A binder at this site on a cupin domain-containing protein from an unclassified Bradyrhizobium faced two kinds of chemistry side by side. A strand of tyrosines and alanines offered ring faces and exposed backbone, while around it lay arginines mixed with aspartates, so that a charge suited to one neighbour could repel the next. The binder was a nanobody (VHH) of 112 residues, numbered sequentially along the chain, as was the target.

Target sequence: MQQAVRDSSRIYEVERRSYYAARPGFRIAEMQISPTQCVPWHHHNEVQDTFYVISGKIRVTTRDPDEEVCLSVGQTYAVRPGRPHRVTNAGDSSAVFLVLQGLGDYDFVGLS

Starting design: EVQLVESGGGLVQAGGSLRLSCVASGIDIDEDEMAWYRQPPGNERDWVATIVMEFTFYADSVKGRFTVSRDNAKNTLYLQMNSLEPEDTATYYCWDYDRNIWGQGTLVTVSS

This is the structural model for those sequences.
């Protein structure tokens, strides 16, 4: 019963967020998270999330199926539409990564 | 009631300028992802510009001529349109992407 929202910045905090593209059906954001910040459990109805690590390390945890993938600099991981996932910092310093989102309308459906 | 109301449209000669306004009521648009779309006569609605946080993005056809901005104190989104061309003739709509709310539109006619 979680409501879809279109702006996840009201849901969780990050150290820094930048955008390289935000147009119909496609967006590219760069995010920086501290060791204690995370992108909470969620899914997207239409878009795939594709992660690319610029610095530090992140951990992507999923359901359907349950997986945990640690990513270091230059590594990528894709989460298909509808698949619940969470992103945490896997190191002891800030992590910086891109998230490419598309194709489709962006939303953020929290799991609570 | 939640509304977005566009204004500032009108008839202008090619090469002229107009500034469109989109006044929000019932919501605070601060930090929302906002966009301008336009619908030329007899055509589909086309994306014009997006603003999210301090980042702005533009369709190729308007880049360098149009500027999207907002004034949080007035709860208003703006579109500054310079060097207008006849091809810019359309009804212009503002959109709060996060809340999925559209304005009613304001007509811009650019004459040769």
């Amino acid at each position: 019963m979680q409501q879809a929202v279109r702006d996840s910045s009201r849901i969780y905090e990050v150290e820094r967020r930048s955008y390289y593209a935000a147009r119909p059906g496609f967006r590219i954001a760069e995010m920086q998270i501290s060791p204690t910040q995370c992108v909470p459990w969620h899914h997207h109805n239409e878009v795939q999330d594709t992660f690319y690590v610029i610095s530090g390390k992140i951990r992507v945890t999923t359901r359907d199926p349950d997986e945990e993938v640690c990513l270091s600099v230059g590594q990528t991981y894709a989460v298909r539409p509808g698949r619940p996932h969470r992103v945490t910092n896997a190191g002891d310093s800030s992590a910086v990564f891109l998230v490419l989102q598309g194709l489709g309308d962006y939303d953020f459906v929290g799991l609570s | 009631e939640v509304q977005l109301v566009e204004s500032g449209g009108g008839l202008v000669q090619a090469g002229g300028s107009l500034r469109l306004s989109c006044v929000a009521s019932g919501i605070d648009i601060d930090e929302d992802e906002m966009a301008w779309y336009r619908q030329p006569p007899g055509n589909e609605r086309d994306w014009v510009a997006t603003i999210v946080m301090e980042f702005t993005f533009y369709a190729d056809s308007v880049k360098g001529r149009f500027t999207v901005s907002r004034d949080n104190a007035k709860n208003t989104l703006y579109l500054q349109m310079n060097s207008l061309e006849p091809e810019d003739t359309a009804t212009y709509y503002c959109w709060d992407y996060d809340r999925n709310i559209w304005g009613q539109g304001t007509l811009v006619t650019v004459s040769s």

All complexes described here were computer models, and all binding outcomes were predictions drawn from them, not measurements.

In the starting design, the binder's CDR2 lay along the target's strand from Ser18 to Ala22, and framework Trp47 rested against target Arg23 and Pro24. In CDR1, Asp32 and Glu33 formed salt bridges with target Arg10 and Arg27, respectively. CDR3 faced target Arg6, Asp7, Arg10 and Tyr106. A script chose the changes, applying each pair to the running best.

## Trial 1: positions 97 and 100

With Tyr97 to Lys and Asn100 to Asp, both in CDR3, the modelled interface improved. Tyr97 had leaned on target Arg6 and hydrogen-bonded to the backbone of target Tyr106; lysine gave up both contacts and sat near the like charge of target Arg27. Asn100 had only grazed Arg6, whereas aspartate settled against it in a salt bridge. That ion pair was a plausible source of the gain, though neither change was tested alone. Both were carried forward in the new running best.

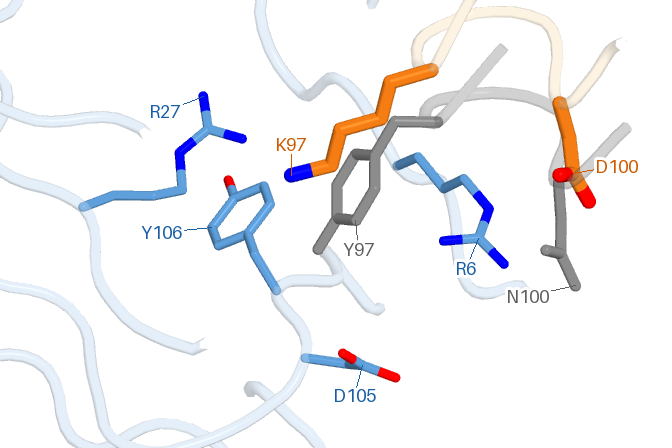
Tyr97 to Lys and Asn100 to Asp near target Arg6, Arg27, Asp105 and Tyr106, with old side chains gray, new ones orange and target residues blue. Dashes in these pictures mark polar contacts in a single prediction; only those that persist from model to model count as bonds in the text.

## Trial 2: positions 52 and 57

Val52 to Ile and Phe57 to Tyr, both in CDR2, were predicted to be severely damaging. Val52 had touched target Tyr19, and Phe57 had covered the target's strand from Tyr19 to Ala22. Each change added little bulk, but a methyl or hydroxyl can matter in a close fit. The variant could not be placed reliably, so its new contacts were unknown.

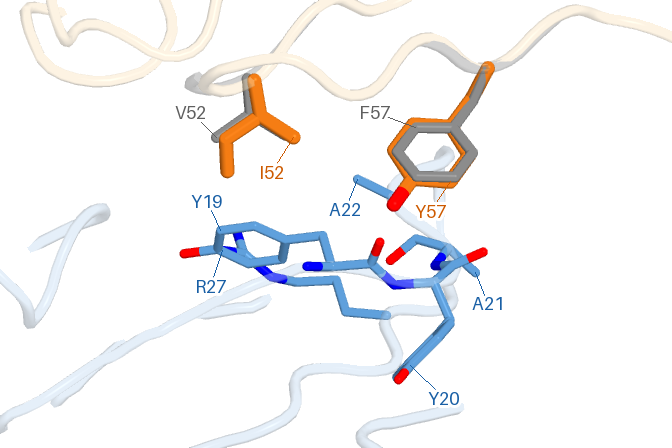
Val52 to Ile and Phe57 to Tyr, laid onto the earlier pose, beside target Tyr19 to Ala22 and Arg27.

## Trial 3: positions 55 and 57

Predicted binding was far weaker after Phe55 to Ser and Phe57 to Ile. The two CDR2 rings had together spanned target Ser18 to Ala22. No dependable pose emerged, perhaps because a small polar residue and a branched aliphatic one could not replace their broad, flat surfaces.

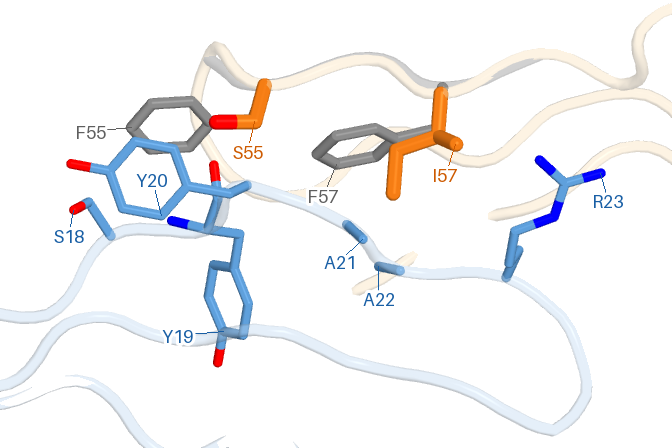
Phe55 to Ser and Phe57 to Ile, overlaid on the earlier pose, along target Ser18 to Arg23.

## Trial 4: positions 50 and 97

Thr50 to Leu with Lys97 to Asp made the modelled interface deteriorate sharply. Thr50, in CDR2, had hydrogen-bonded to the backbone of target Ala22, which leucine's side chain cannot do. Aspartate at 97 might have been expected to suit the nearby target Arg27, yet the binder found no convincing position.

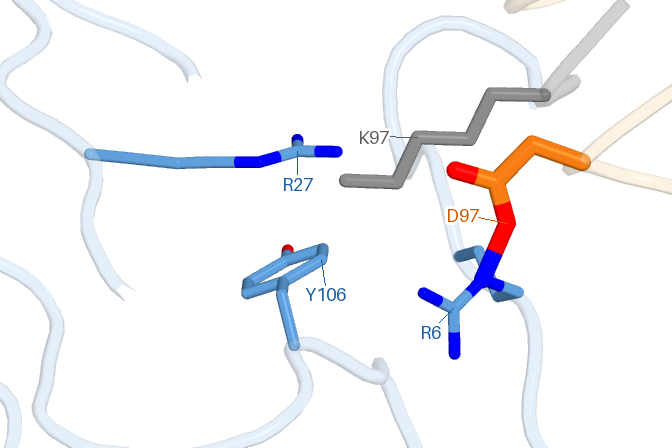
Lys97 to Asp with target Arg6, Arg27 and Tyr106.

## Trial 5: positions 32 and 100

Asp32 to Asn and Asp100 to Asn were predicted to be tolerated, with binding about unchanged. Binder position 32 lost its salt bridge to target Arg10 and kept no steady contact, while position 100 went from pairing with target Arg6 to merely brushing it. Binder Thr50 gained packing against target Ala22. Neither bridge therefore seemed essential, which cast doubt on the simple explanation for trial 1. The running best stayed as it was.

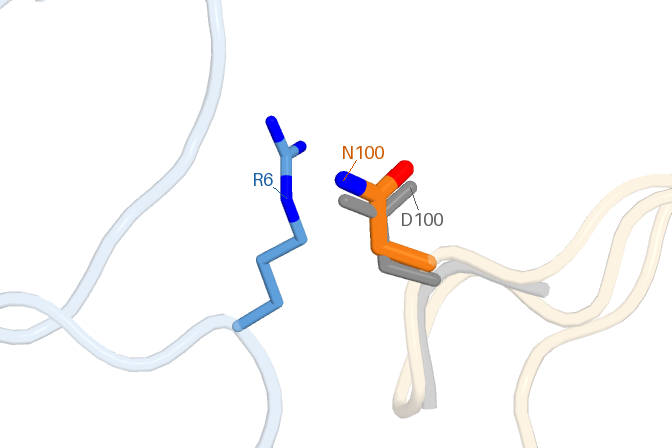
Asp100 to Asn next to target Arg6.

## Trial 6: positions 97 and 100

The modelled interface deteriorated greatly with Lys97 to Glu and Asp100 to Asn. Glutamate traded lysine's proximity to target Arg27 for a salt bridge and a backbone hydrogen bond with target Arg6. Asn100 lost steady contact, and binder Thr50 lost its hydrogen bond to target Ala22. Since Asn100 had been tolerated in trial 5, suspicion fell on Glu97, whose attractive local contacts may have come at the cost of the fit elsewhere.

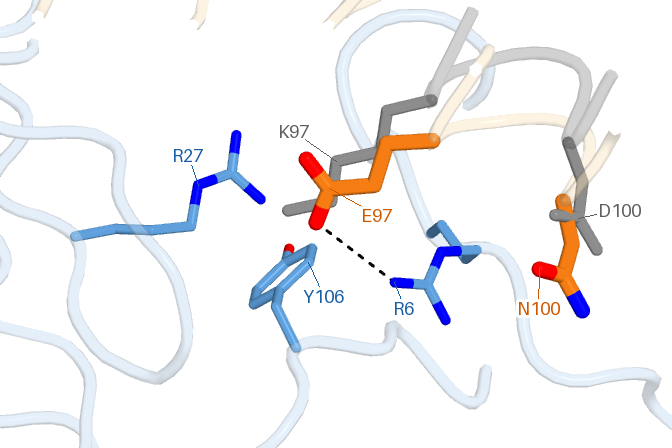
Lys97 to Glu and Asp100 to Asn among target Arg6, Arg27 and Tyr106.

## Trial 7: positions 97 and 98

Lys97 to Ile and Asp98 to Arg gave much weaker predicted binding. Both CDR3 residues had sat near like charges, Lys97 by target Arg27 and Asp98 against target Asp7. Removing those apparent conflicts left no trustworthy pose. Arginine could in principle pair with Asp7, but it also brought a long cation toward target Arg6 and Arg10.

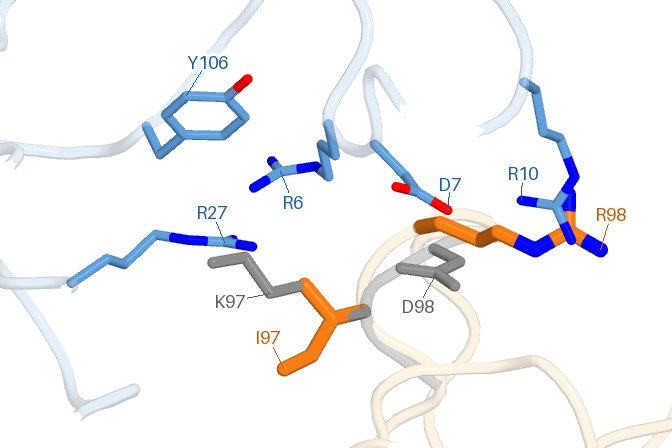
Lys97 to Ile and Asp98 to Arg, set on the earlier pose, with target Arg6, Asp7, Arg10, Arg27 and Tyr106.

## Trial 8: positions 57 and 98

Phe57 to Tyr, paired with Asp98 to Asn, was predicted to be highly damaging. Asparagine removed the charge beside target Asp7 while keeping a similar shape, and tyrosine added a hydroxyl to the ring covering target Tyr19 to Ala22. The placement became uncertain, as in trial 2, making Tyr57 the shared suspect.

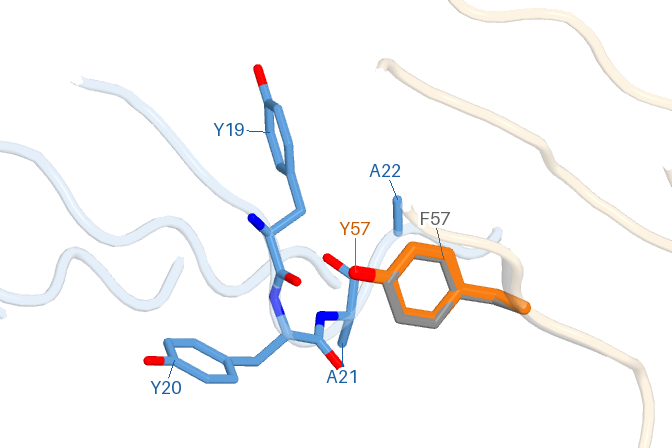
Phe57 to Tyr, superimposed on the earlier pose, over target Tyr19 to Ala22.

## Trial 9: positions 57 and 99

After Phe57 to Leu and Arg99 to Asn, predicted binding fell steeply. Asparagine removed a CDR3 charge that had been close to target Arg10, but any relief was not enough to preserve a credible pose. Leucine kept position 57 hydrophobic, suggesting that the target's strand might need the ring's shape as well.

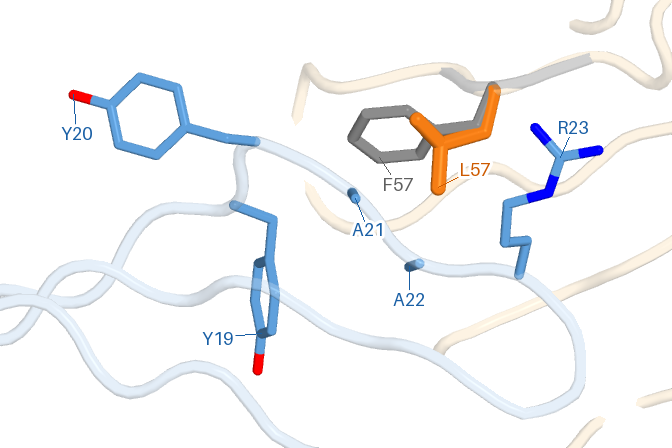
Phe57 to Leu, laid onto the earlier pose, beside target Tyr19 to Arg23.

## Trial 10: positions 50 and 55

Thr50 to Val and Phe55 to Gly caused a large deterioration of the modelled interface. Valine resembles threonine but lacks the hydroxyl for bonding to the backbone of target Ala22. Glycine removed the whole side chain that had lain on target Ser18 and Tyr19. Either loss could have explained why the binder no longer had a well-defined position.

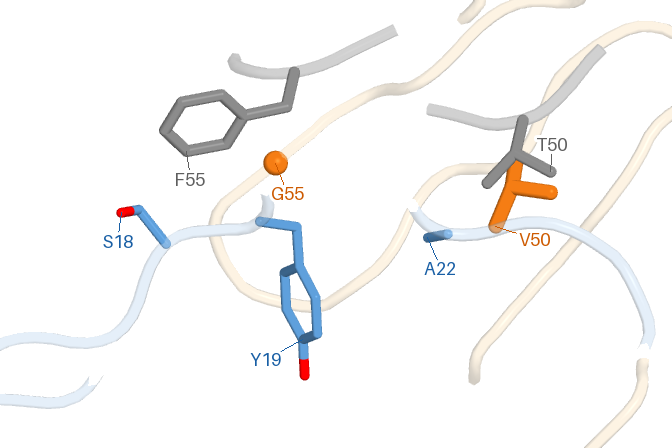
Thr50 to Val and Phe55 to Gly near target Ser18, Tyr19 and Ala22.

## Trial 11: positions 57 and 100

With Phe57 to Tyr and Asp100 to Arg, binding was predicted to be far weaker. Arginine put a positive charge where aspartate had paired with target Arg6, and tyrosine again altered the ring over target Tyr19 to Ala22. The model was too uncertain to separate the effects.

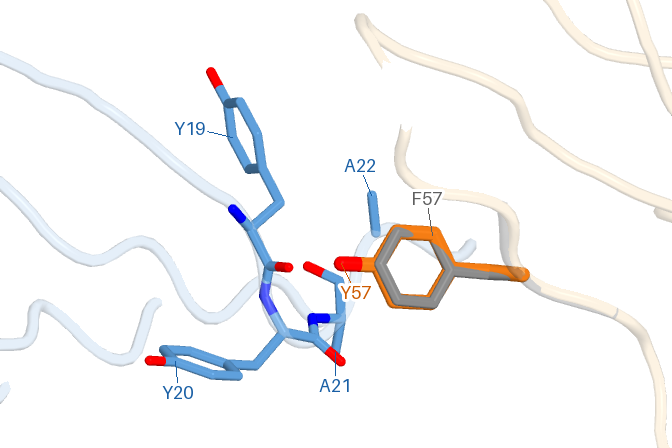
Phe57 to Tyr, overlaid on the earlier pose, against target Tyr19 to Ala22.

## Trial 12: positions 57 and 98

Phe57 to Trp and Asp98 to Trp were predicted to do heavy damage. Bulky indoles replaced the phenyl ring on target Tyr19 to Ala22 and the short acid against target Asp7. Crowding at either place was plausible, though no reliable pose was available to show it.

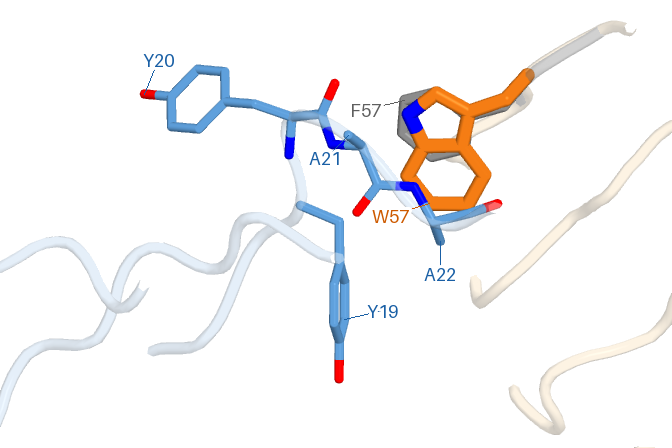
Phe57 to Trp, set on the earlier pose, with target Tyr19 to Ala22.

## Trial 13: positions 33 and 98

The modelled interface deteriorated badly on combining Glu33 to Ser with Asp98 to Arg. Serine, short and neutral, could not keep the salt bridge from CDR1 to target Arg27, and arginine reversed the charge beside target Asp7. Making the binder more positive may have suited this arginine-rich site poorly, and its placement was left unresolved.

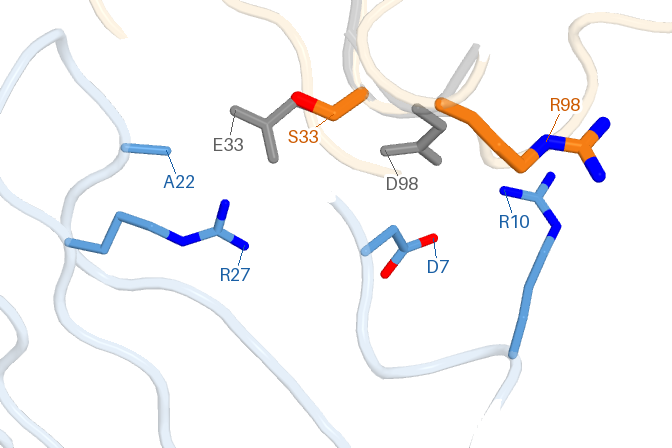
Glu33 to Ser and Asp98 to Arg, superimposed on the earlier pose, with target Asp7, Arg10, Ala22 and Arg27.

## Trial 14: positions 50 and 57

Much weaker predicted binding followed Thr50 to Ser and Phe57 to Leu. Serine retained a hydroxyl that could in principle reach the backbone of target Ala22, yet the complex did not settle. As in trial 9, losing the ring over target Tyr19 to Ala22 seemed the likelier cause.

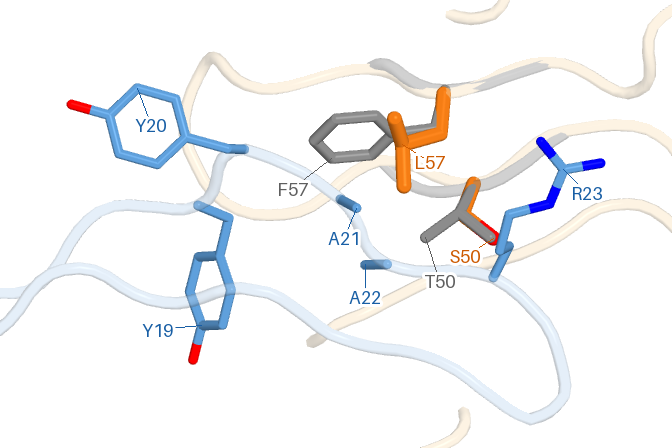
Thr50 to Ser and Phe57 to Leu, laid onto the earlier pose, along target Tyr19 to Arg23.

## Trial 15: positions 52 and 55

Val52 to Thr together with Phe55 to Thr was predicted to be very damaging. Both original side chains had presented nonpolar surface to target Tyr19, with Phe55 also touching target Ser18. The threonines made this patch smaller and more polar, which may be why no clear binding position remained.

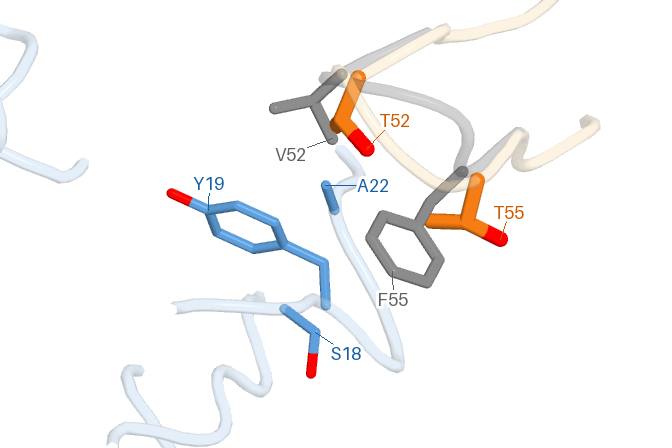
Val52 to Thr and Phe55 to Thr, overlaid on the earlier pose, near target Ser18, Tyr19 and Ala22.

## Trial 16: positions 53 and 57

With Met53 to Glu and Phe57 to Met, the modelled interface deteriorated drastically. Glutamate put a charge where CDR2 had made nonpolar contact with target Tyr19, and flexible methionine replaced the rigid ring along target Tyr19 to Ala22. The pose was too doubtful to assign the loss to either.

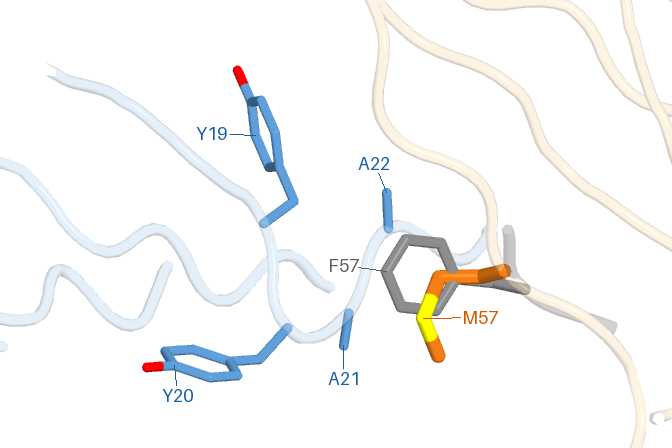
Phe57 to Met beside target Tyr19 to Ala22.

## Trial 17: positions 55 and 100

Phe55 to Asp and Asp100 to Asn weakened predicted binding, though less drastically. Asp55 still touched target Tyr19 and added a hydrogen bond to its backbone, but lost the ring's contact with target Ser18. Asn100 gave up the salt bridge and only skimmed target Arg6, against which binder Lys97 now rested. Given trial 5, the likelier reading was that a hydrogen bond did not make up for the missing ring.

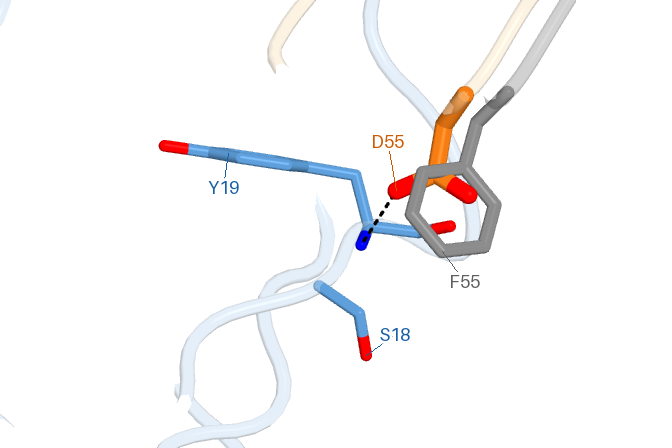
Phe55 to Asp with target Ser18 and Tyr19.

## Trial 18: positions 52 and 99

Val52 to Ile and Arg99 to Lys were predicted to be advantageous. Isoleucine kept the contact with target Tyr19, and lysine, like arginine, stayed near the like charge of target Arg10. Binder Asp100 lost both its packing and its salt bridge with target Arg6, so the contacts did not explain the gain. A fuller fit at Tyr19 was one possibility. The result also pointed to Tyr57, more than Ile52, as the problem in trial 2. Both changes entered the running best.

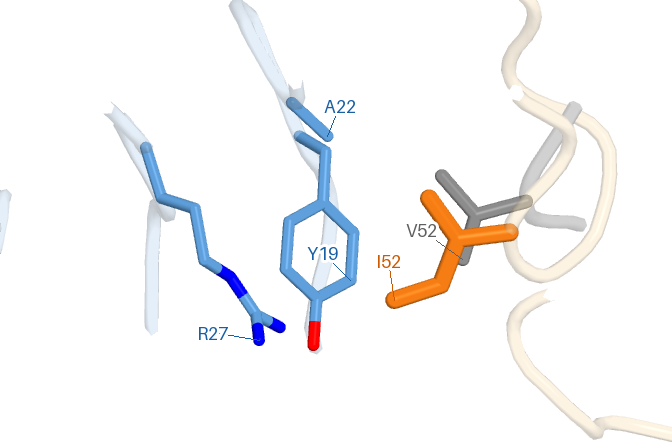
Val52 to Ile near target Tyr19, Ala22 and Arg27.

## Trial 19: positions 57 and 58

Predicted binding was far weaker with Phe57 to Tyr and Tyr58 to Ser. Tyr58, in CDR2, had made only glancing contact with target Arg23, whereas Phe57 had covered target Tyr19 to Ala22. Like every earlier Tyr57 variant, this one could not be positioned reliably, although Tyr58 may also have supported the binder's own structure.

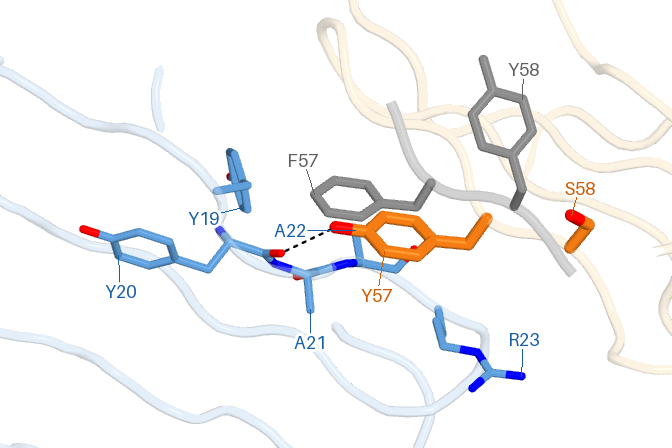
Phe57 to Tyr and Tyr58 to Ser, set on the earlier pose, along target Tyr19 to Arg23.

## The resulting design and what the target favored

The overall best came from trial 18 and carried Val52 to Ile, Tyr97 to Lys, Arg99 to Lys and Asn100 to Asp. Its predicted binding was far stronger than that of the starting design, with moderate confidence in the modelled interface.

Final design: EVQLVESGGGLVQAGGSLRLSCVASGIDIDEDEMAWYRQPPGNERDWVATIIMEFTFYADSVKGRFTVSRDNAKNTLYLQMNSLEPEDTATYYCWDKDKDIWGQGTLVTVSS

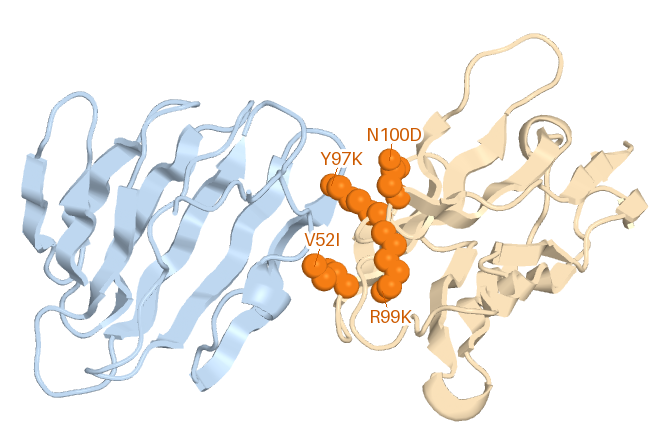
The whole final complex, with the target pale blue, the binder pale orange and side chains differing from the start as orange spheres.

The predictions favored a nonpolar CDR2 face over the target's strand, centred on target Tyr19. Binder Phe57 had the strongest support: every variant with Tyr, Trp, Leu, Ile or Met there fared far worse, although each carried a second change. The preferred neighbours were Phe55, an aliphatic residue at 52 (Ile in the best design) and Met53, which in the final model also reached target Arg17. Thr50 was never replaced successfully, and Trp47, against target Arg23 and Pro24, went untested.

At the charged rim, the models favored keeping binder Glu33 opposite target Arg27, along with Lys97, which finally rested on target Arg6 and formed a salt bridge with target Asp105. The acids at binder positions 32 and 100 appeared less important. Asp98 and Lys99 remained near like charges, target Asp7 and Arg10, so such proximity was not in itself a reason to change a residue. The predictions argued against replacing Phe57, making the patch around target Tyr19 smaller or more polar, placing an acid at binder position 97, and putting a bulky residue at 98.